# Swaps in an antibody against the McjB C-terminal domain-containing protein

The target is Microcin J25-processing protein McjB C-terminal domain-containing protein, possibly just one domain of it: MKRYVIESWIILLHLEWVMRRQGLKKMHEIVRRQPVIEAKPNDLVPHVLLSRAVDYACVLYFKRVLCLQHSCTTTLLLRRHGWSAEMVIGAQIVPLASHAWVEIGGAVVNDKPYMADIYQVLERC

The starting antibody Fv, numbered sequentially along each chain: VH: QVQLQQSGDDLVKPGASVKLSCKASGYTYRNNPMDWIKQRPGQGLEWIGRIIPYLNVTYYNEIFKGKATLTVDISSSTAYIQLSSLSSEDSAVYFCARRKSGKRPFAYWGQGTSVTVSS VL: DIQMTQSPASLSASVGETVTITCRTSGDIHNYLAWYQQKQGKSPQLLVYNADELADGVPSRFSGSGSVTQYTLKISSLQPEDFGNYYCQHDFNQPYTFGGGTKVEIK

Predicted starting complex, target first:
Amino acid sequence: MKRYVIESWIILLHLEWVMRRQGLKKMHEIVRRQPVIEAKPNDLVPHVLLSRAVDYACVLYFKRVLCLQHSCTTTLLLRRHGWSAEMVIGAQIVPLASHAWVEIGGAVVNDKPYMADIYQVLERC
Amino acid sequence: QVQLQQSGDDLVKPGASVKLSCKASGYTYRNNPMDWIKQRPGQGLEWIGRIIPYLNVTYYNEIFKGKATLTVDISSSTAYIQLSSLSSEDSAVYFCARRKSGKRPFAYWGQGTSVTVSS
Amino acid sequence: DIQMTQSPASLSASVGETVTITCRTSGDIHNYLAWYQQKQGKSPQLLVYNADELADGVPSRFSGSGSVTQYTLKISSLQPEDFGNYYCQHDFNQPYTFGGGTKVEIK
């Protein structure tokens, strides 16, 4: 557990630095470029444990982590540990709002299962 | 390297059922989605559905609900499609396919299994 | 469901020619469009994804373009190994539908 919380923290710090220096477009590019790193048979970490580690890292972070940064970090962490995760960005018109979440094969893993019923998908990373 | 090895071709009678397999090499199958695609002779491709092994989630194209059933055996890294109540319209090549992570659609394909339904 | 209309259904071209295949969608797919090549008796192979990005190992003579509901695959300087069938597919929402295909024959 704590190993993955530390890893998530480092990812949050890296994304913070990227966002401040190079902007949103570069942060999305980092997510898009992260390959799924295959896990060996007895080394596969459950996605629930990894998602929870990101949650802990966000609680312990020194500033508020928004849904985009949370979802970028979750996607990167899941891919580094063998999961074919995809970050999804959506919007709704009434009321006007945007949201980001993470899917594995279309199943939402870091939010409520019905995100795509509420938000119109704009982008997948 | 990812490889998808499908079961051999089948000749079956109308009204019967058939179960096709797709064995994945590598570790990624145990936790990642597998899709199935149908191709009738001389025709295009149809997406049948998707199974996500560890999440126990299965999605179907509406036109294949009741026709196709997707399952997986995680220990053998093998996905299955069962086709029921076979008719001449079910004569086709069936592919298993897997997405690469990120935005890439079906990057890995099995060799296909031909099912022929004859009277 | 988003329908995919692919044209032409077939074409013939000489080696070295440039050919263009078009895919029209019944709704906006936000550039989540892929192109596949399928040779006789073989499985499809991914050529282009996200409308304009080449898959790994695909020659630069292949290019994709388009937006919203109209997308194009261009094959510049056609080679003998390029004959076969070409399919578009959207990857936006389930179900993931495919175009009807384009048969490319070399003269």

All structures and binding effects described here are computed predictions, not measurements.

## Trial 1: heavy N32Y

Heavy N32Y is predicted to bind far worse than the starting design, our initial baseline. In CDR-H1, the asparagine hydrogen-bonds to the backbone of target G82 and S84 and rests against S84. Tyrosine yields no reliable binding pose, perhaps because its ring cannot fit where a compact amide sits close to the target's main chain.

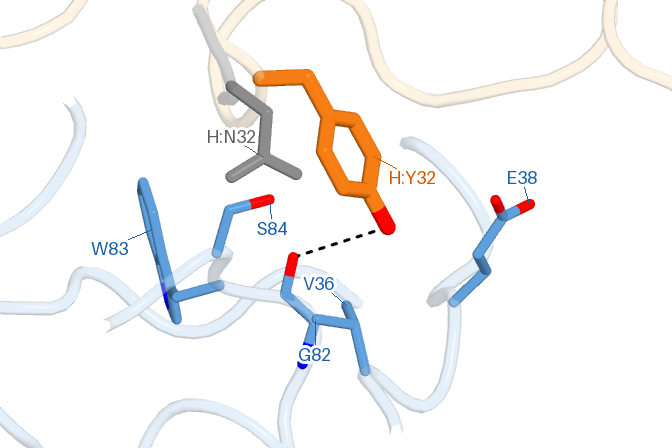
Heavy N32Y near target G82, W83 and S84, with the old side chain gray, the new one orange and target residues blue. Dashes in these pictures mark polar contacts in a single prediction; the discussion ignores those that don't recur across predictions.

## Trial 2: light Q94R

Light Q94R scores above the baseline and is carried forward. The CDR-L3 glutamine only grazes target G105, while arginine brushes both G105 and G106. Its longer reach may help it approach the exposed backbone of this glycine loop, though such faint contacts do not really explain the gain.

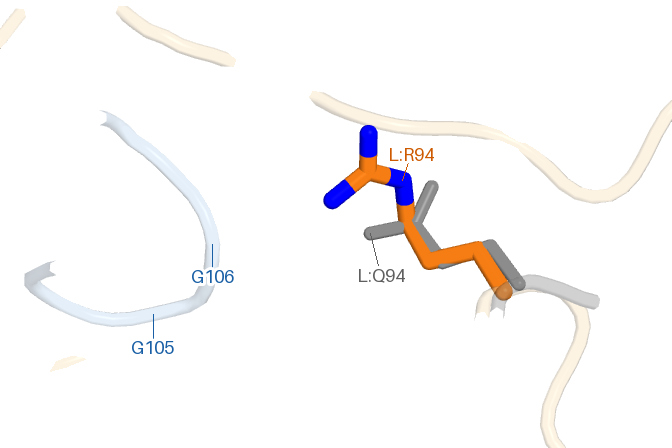
Light Q94R beside target G105 and G106.

## Trial 3: heavy N32Y

Tried on the baseline containing light R94, heavy N32Y is again predicted to bind far worse. Here the asparagine hydrogen-bonds to the backbone and side chain of target S84. With tyrosine, the model cannot settle on a placement for the antibody, so the light-chain swap does not make room for this one.

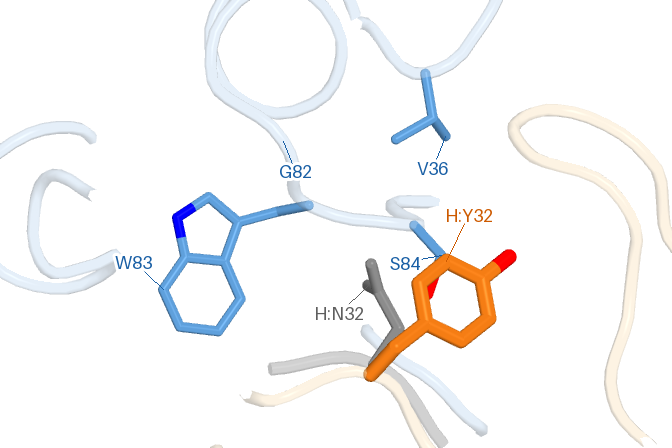
Heavy N32Y laid onto the baseline pose, near target G82, W83 and S84.

## Trial 4: heavy N32S

Heavy N32S is predicted to destabilize the complex. Serine keeps no steady contact with the target, so the hydrogen bonds to S84 disappear, and heavy S101 also loses its packing on target V36. Being small and polar is apparently not enough: the position seems to need asparagine's particular reach and hydrogen-bonding geometry.

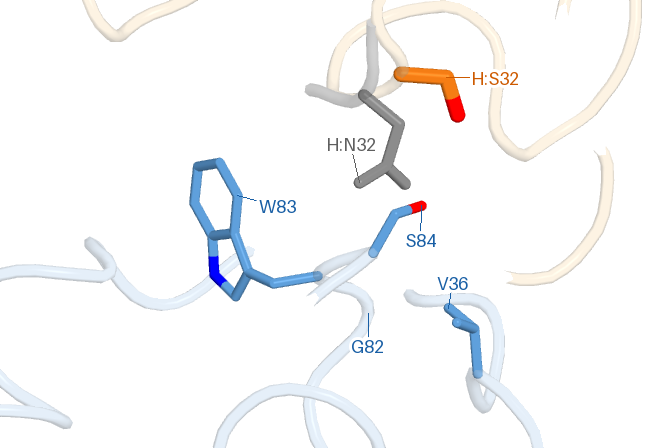
Heavy N32S near target V36, G82, W83 and S84.

## Trial 5: light Y32F

Light Y32F scores about level with the baseline and is not kept. The CDR-L1 tyrosine packs against target E123 and R124 and hydrogen-bonds to the R124 backbone. Phenylalanine retains only the R124 packing. Elsewhere, heavy T28 gains a hydrogen bond to target E38, and light F92 settles against R124. The hydroxyl may be dispensable, or these new contacts may offset its loss.

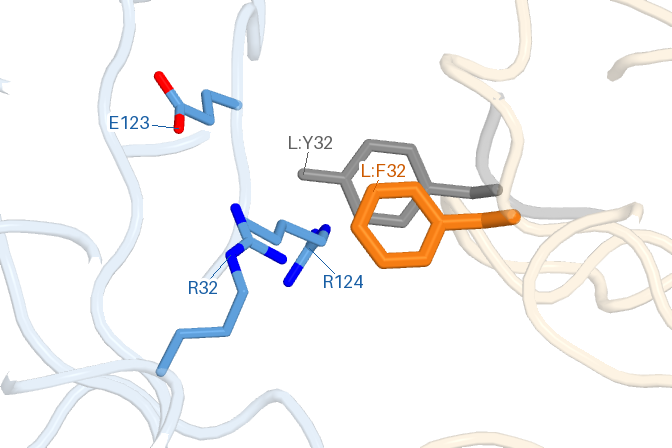
Light Y32F near target R32, E123 and R124.

## Trial 6: heavy R50K

Heavy R50K is predicted to bind far worse. The CDR-H2 arginine lies against target G105 and hydrogen-bonds to its backbone, whereas the lysine variant has no dependable pose. Because positive charge is preserved, the likely requirement is arginine's length and its flat guanidinium group, which is well suited to meeting a backbone carbonyl.

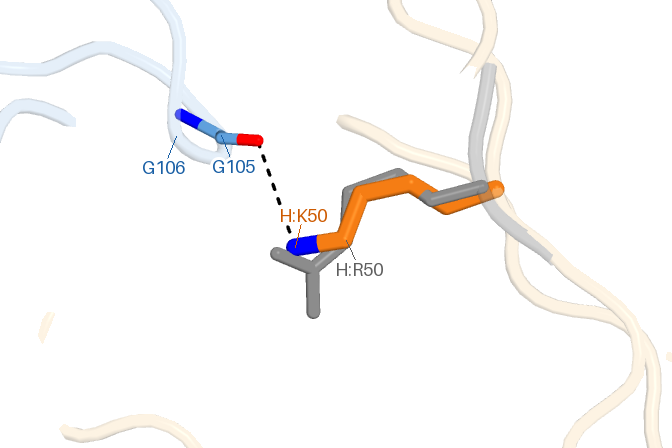
Heavy R50K beside target G105 and G106.

## Trial 7: heavy Y54F/S101G

Heavy Y54F/S101G scores below the baseline. At position 54 in CDR-H2, phenylalanine packs on target L44 and W83 just as tyrosine does. In CDR-H3, serine sits against target V36 and S84, which glycine hardly reaches. Lost packing and a more flexible loop could explain the decline, but the missing tyrosine hydroxyl may also contribute.

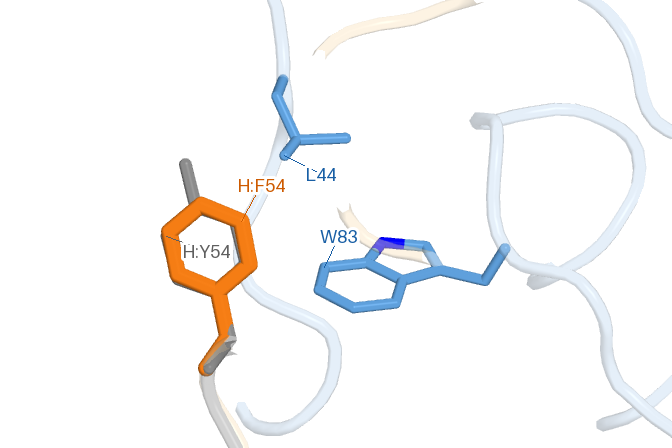
Heavy Y54F beside target L44 and W83.

## Trial 8: heavy Y54F and light F92V

Heavy Y54F with light F92V is predicted to destabilize the complex severely. In the baseline, heavy Y54 covers target L44 and W83, while light F92 in CDR-L3 packs on target V121 and hydrogen-bonds through its own backbone to R124. The variant gives no trustworthy pose. Short, branched valine might cover V121 poorly, but neither swap is tested alone.

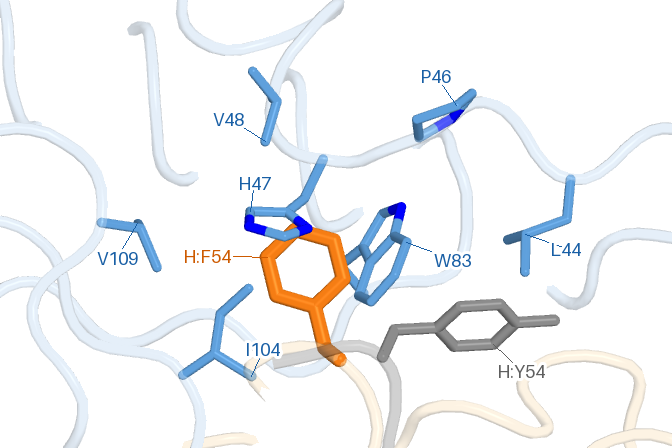
Heavy Y54F laid onto the baseline pose, near target L44, H47, W83 and I104.

## Trial 9: heavy R99D

Heavy R99D scores far below the baseline. This CDR-H3 arginine forms a salt bridge with target E86, and aspartate makes no lasting target contact. The swap removes an attraction and puts negative charge near an acidic residue, a plausible reason for so large a penalty.

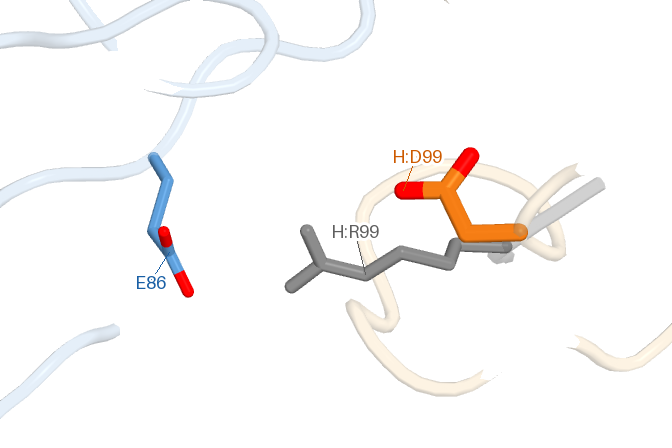
Heavy R99D with target E86.

## Trial 10: heavy S101D

Heavy S101D is predicted to bind far worse. Serine fits against target V36 and S84, but with aspartate the antibody's position becomes uncertain. A carboxylate is costly to strip of water, and the greasy side chain of V36 would offer it little in return.

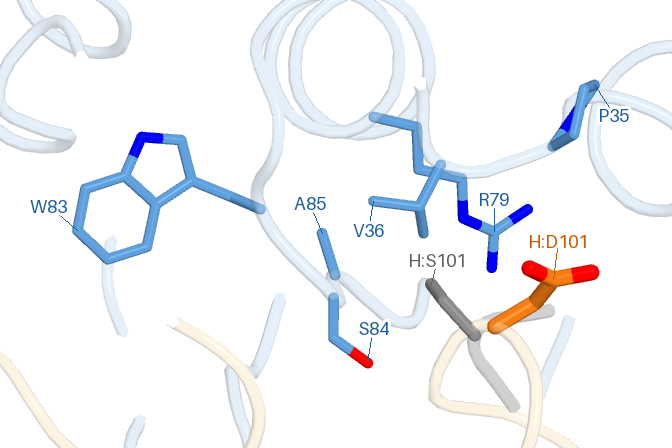
Heavy S101D near target V36, R79, W83 and S84.

## Trial 11: heavy G26M and light F92L

Heavy G26M with light F92L is predicted to destabilize the complex greatly. At heavy position 26 in CDR-H1, glycine and methionine both just skim target E38. Light L92 preserves phenylalanine's packing on target V121 and its backbone hydrogen bond to R124. Heavy S101 gains a hydrogen bond to the target V36 backbone, while heavy N32 loses its bond to the S84 side chain.

These modest shifts hardly account for the size of the drop. Losing glycine's conformational freedom or phenylalanine's broad ring could each matter.

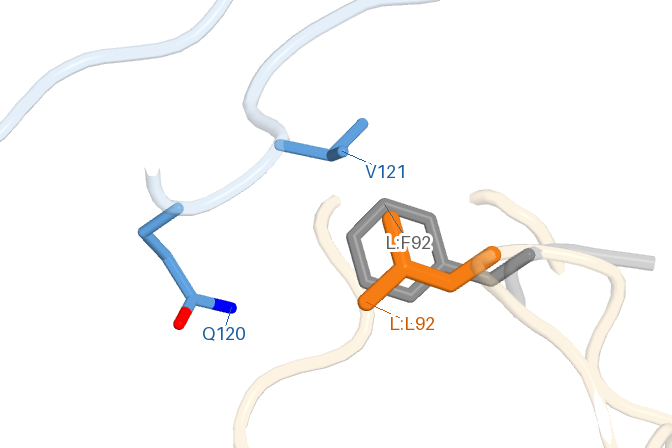
Light F92L beside target Q120 and V121.

## Trial 12: heavy Y27H

Heavy Y27H scores far below the baseline. The tyrosine makes only glancing contact with target E38, yet histidine leaves the complex without a convincing pose. Direct contacts do not explain this. An aromatic residue here often supports the fold of CDR-H1, so the effect may come from within the antibody.

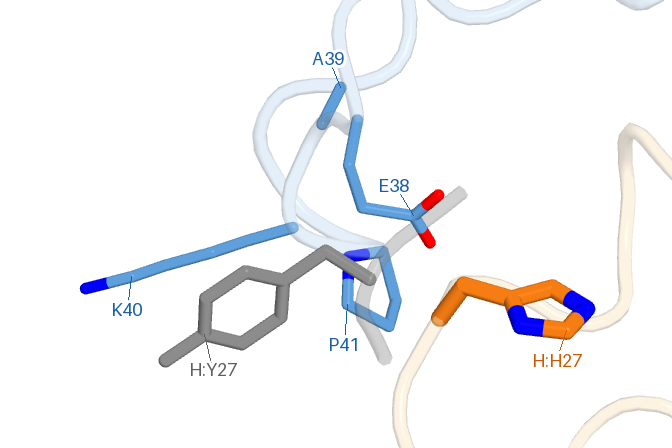
Heavy Y27H near target E38, A39, K40 and P41.

## Trial 13: heavy T28D/N32D

Heavy T28D/N32D is predicted to bind far worse. In CDR-H1, T28 rests on target E38, whereas D28 rests on P41. Heavy D32 still hydrogen-bonds to the target S84 side chain, but loses asparagine's bond to its backbone. Packing also disappears between heavy N31 and target L44, heavy R50 and target G105, and heavy S101 and target V36.

Aspartate lacks asparagine's hydrogen-bond donor, and added negative charge near E38 may displace the loop. The two effects cannot be separated here.

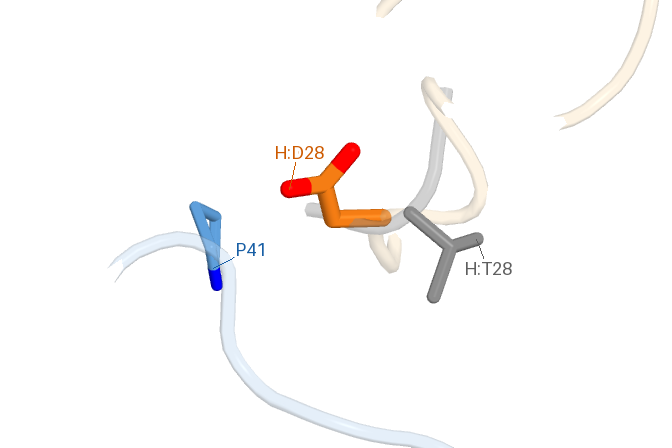
Heavy T28D near target P41, with the baseline antibody laid onto the new pose.

## Trial 14: heavy S101P and light H30K

Heavy S101P with light H30K is predicted to bind far better, and both swaps enter the baseline. Proline keeps serine's packing on target V36 and gives up that on S84, while the backbone of neighboring heavy G102 gains a hydrogen bond to S84. In CDR-L1, histidine scarcely meets target V121 and L122, but lysine packs against L122.

Proline may hold CDR-H3 in a useful shape while offering V36 a nonpolar surface, consistent with the poorer results for variants carrying glycine or aspartate there. Lysine's long hydrocarbon stem suits a leucine neighbor. The credit belongs to the pair.

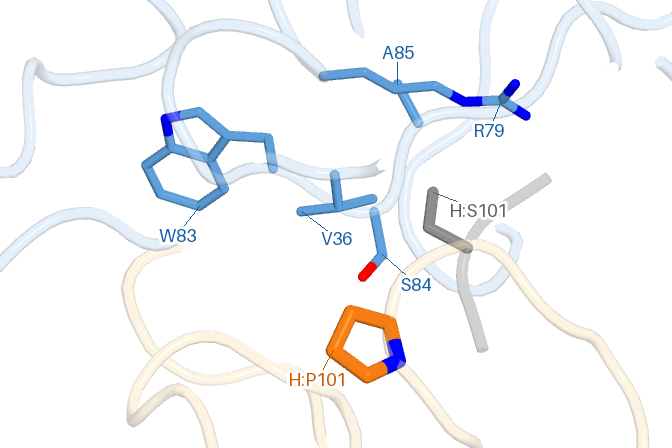
Heavy S101P near target V36, R79, W83 and S84.

## Trial 15: heavy N32H/Y54L

Heavy N32H/Y54L scores below the baseline. Histidine keeps asparagine's hydrogen bond to target S84 and adds one to E38. Leucine stays against target W83 but loses tyrosine's contact with L44. Reduced hydrophobic coverage, a poorer fit at heavy position 32, or both may outweigh the added bond.

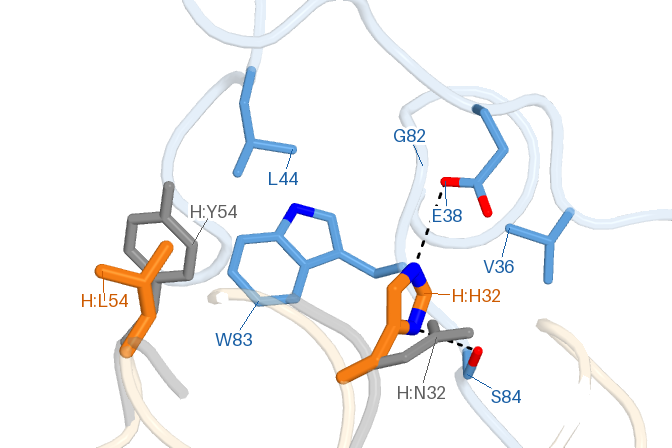
Heavy N32H/Y54L near target E38, L44, W83 and S84.

## Trial 16: heavy L55I

Heavy L55I is predicted to bind about as well as the baseline, so leucine stays. Both side chains pack from CDR-H2 against target H47, W83 and I104. This patch appears to accept either branching pattern in a hydrophobic residue of this size.

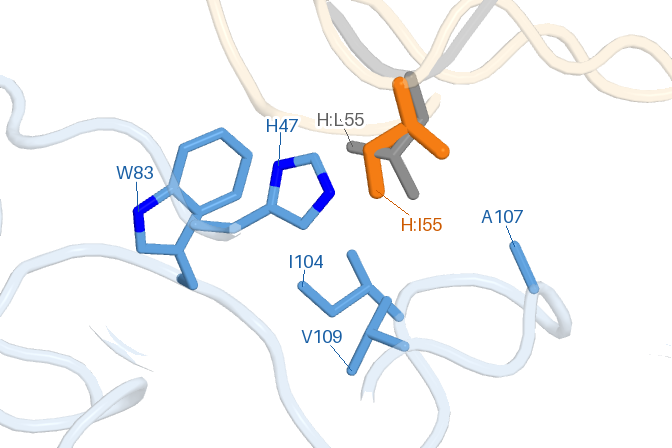
Heavy L55I beside target H47, W83 and I104.

## The final design

The best design carries heavy S101P and light H30K/Q94R. It is predicted to bind far better than the start, with a confidently modelled interface.

Its sequence: VH: QVQLQQSGDDLVKPGASVKLSCKASGYTYRNNPMDWIKQRPGQGLEWIGRIIPYLNVTYYNEIFKGKATLTVDISSSTAYIQLSSLSSEDSAVYFCARRKPGKRPFAYWGQGTSVTVSS VL: DIQMTQSPASLSASVGETVTITCRTSGDIKNYLAWYQQKQGKSPQLLVYNADELADGVPSRFSGSGSVTQYTLKISSLQPEDFGNYYCQHDFNRPYTFGGGTKVEIK

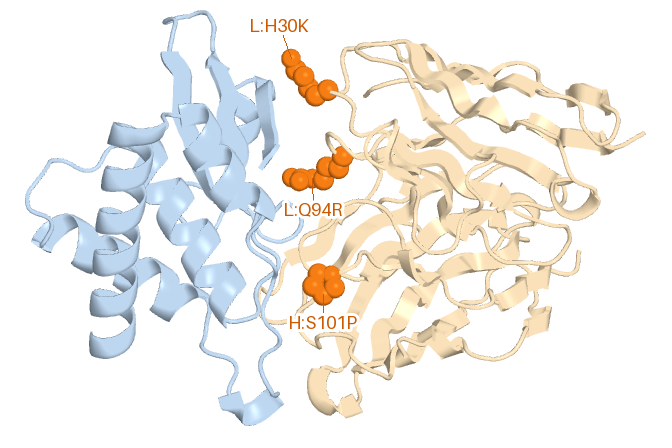
The final complex, with the target pale blue, the antibody pale orange and side chains that differ from the start as orange spheres.

## What this target wants from a binder

The predictions favor hydrogen bonds to exposed loop backbone. In the final model, heavy Y29 bonds to target V36 and E38, heavy N31 to G82, and heavy R50 to G105, while heavy Y59 and light R94 bond to G106. The amide of heavy N32 and the backbone of heavy G102 engage target S84.

They also favor hydrophobic cover: heavy Y54 across target L44 and W83, leucine or isoleucine at heavy 55, and heavy I52 against target I104. Light F92 covers target V121, and a ring at light 32 lies on R124. Heavy P101 on target V36 and light K30 on L122 are favored together.

Near target E86, the models prefer positive charge. Heavy R99 forms the salt bridge earlier and heavy R104 does so in the final design, despite lying close to target R124.

The predictions argue against aspartate at heavy 99 or 101, lysine at heavy 50, histidine at heavy 27, and replacing heavy N32. Swaps at heavy G26, T28 and Y54 and at light F92 also warrant caution, though they score lower only in the combinations tried and their individual costs remain unknown.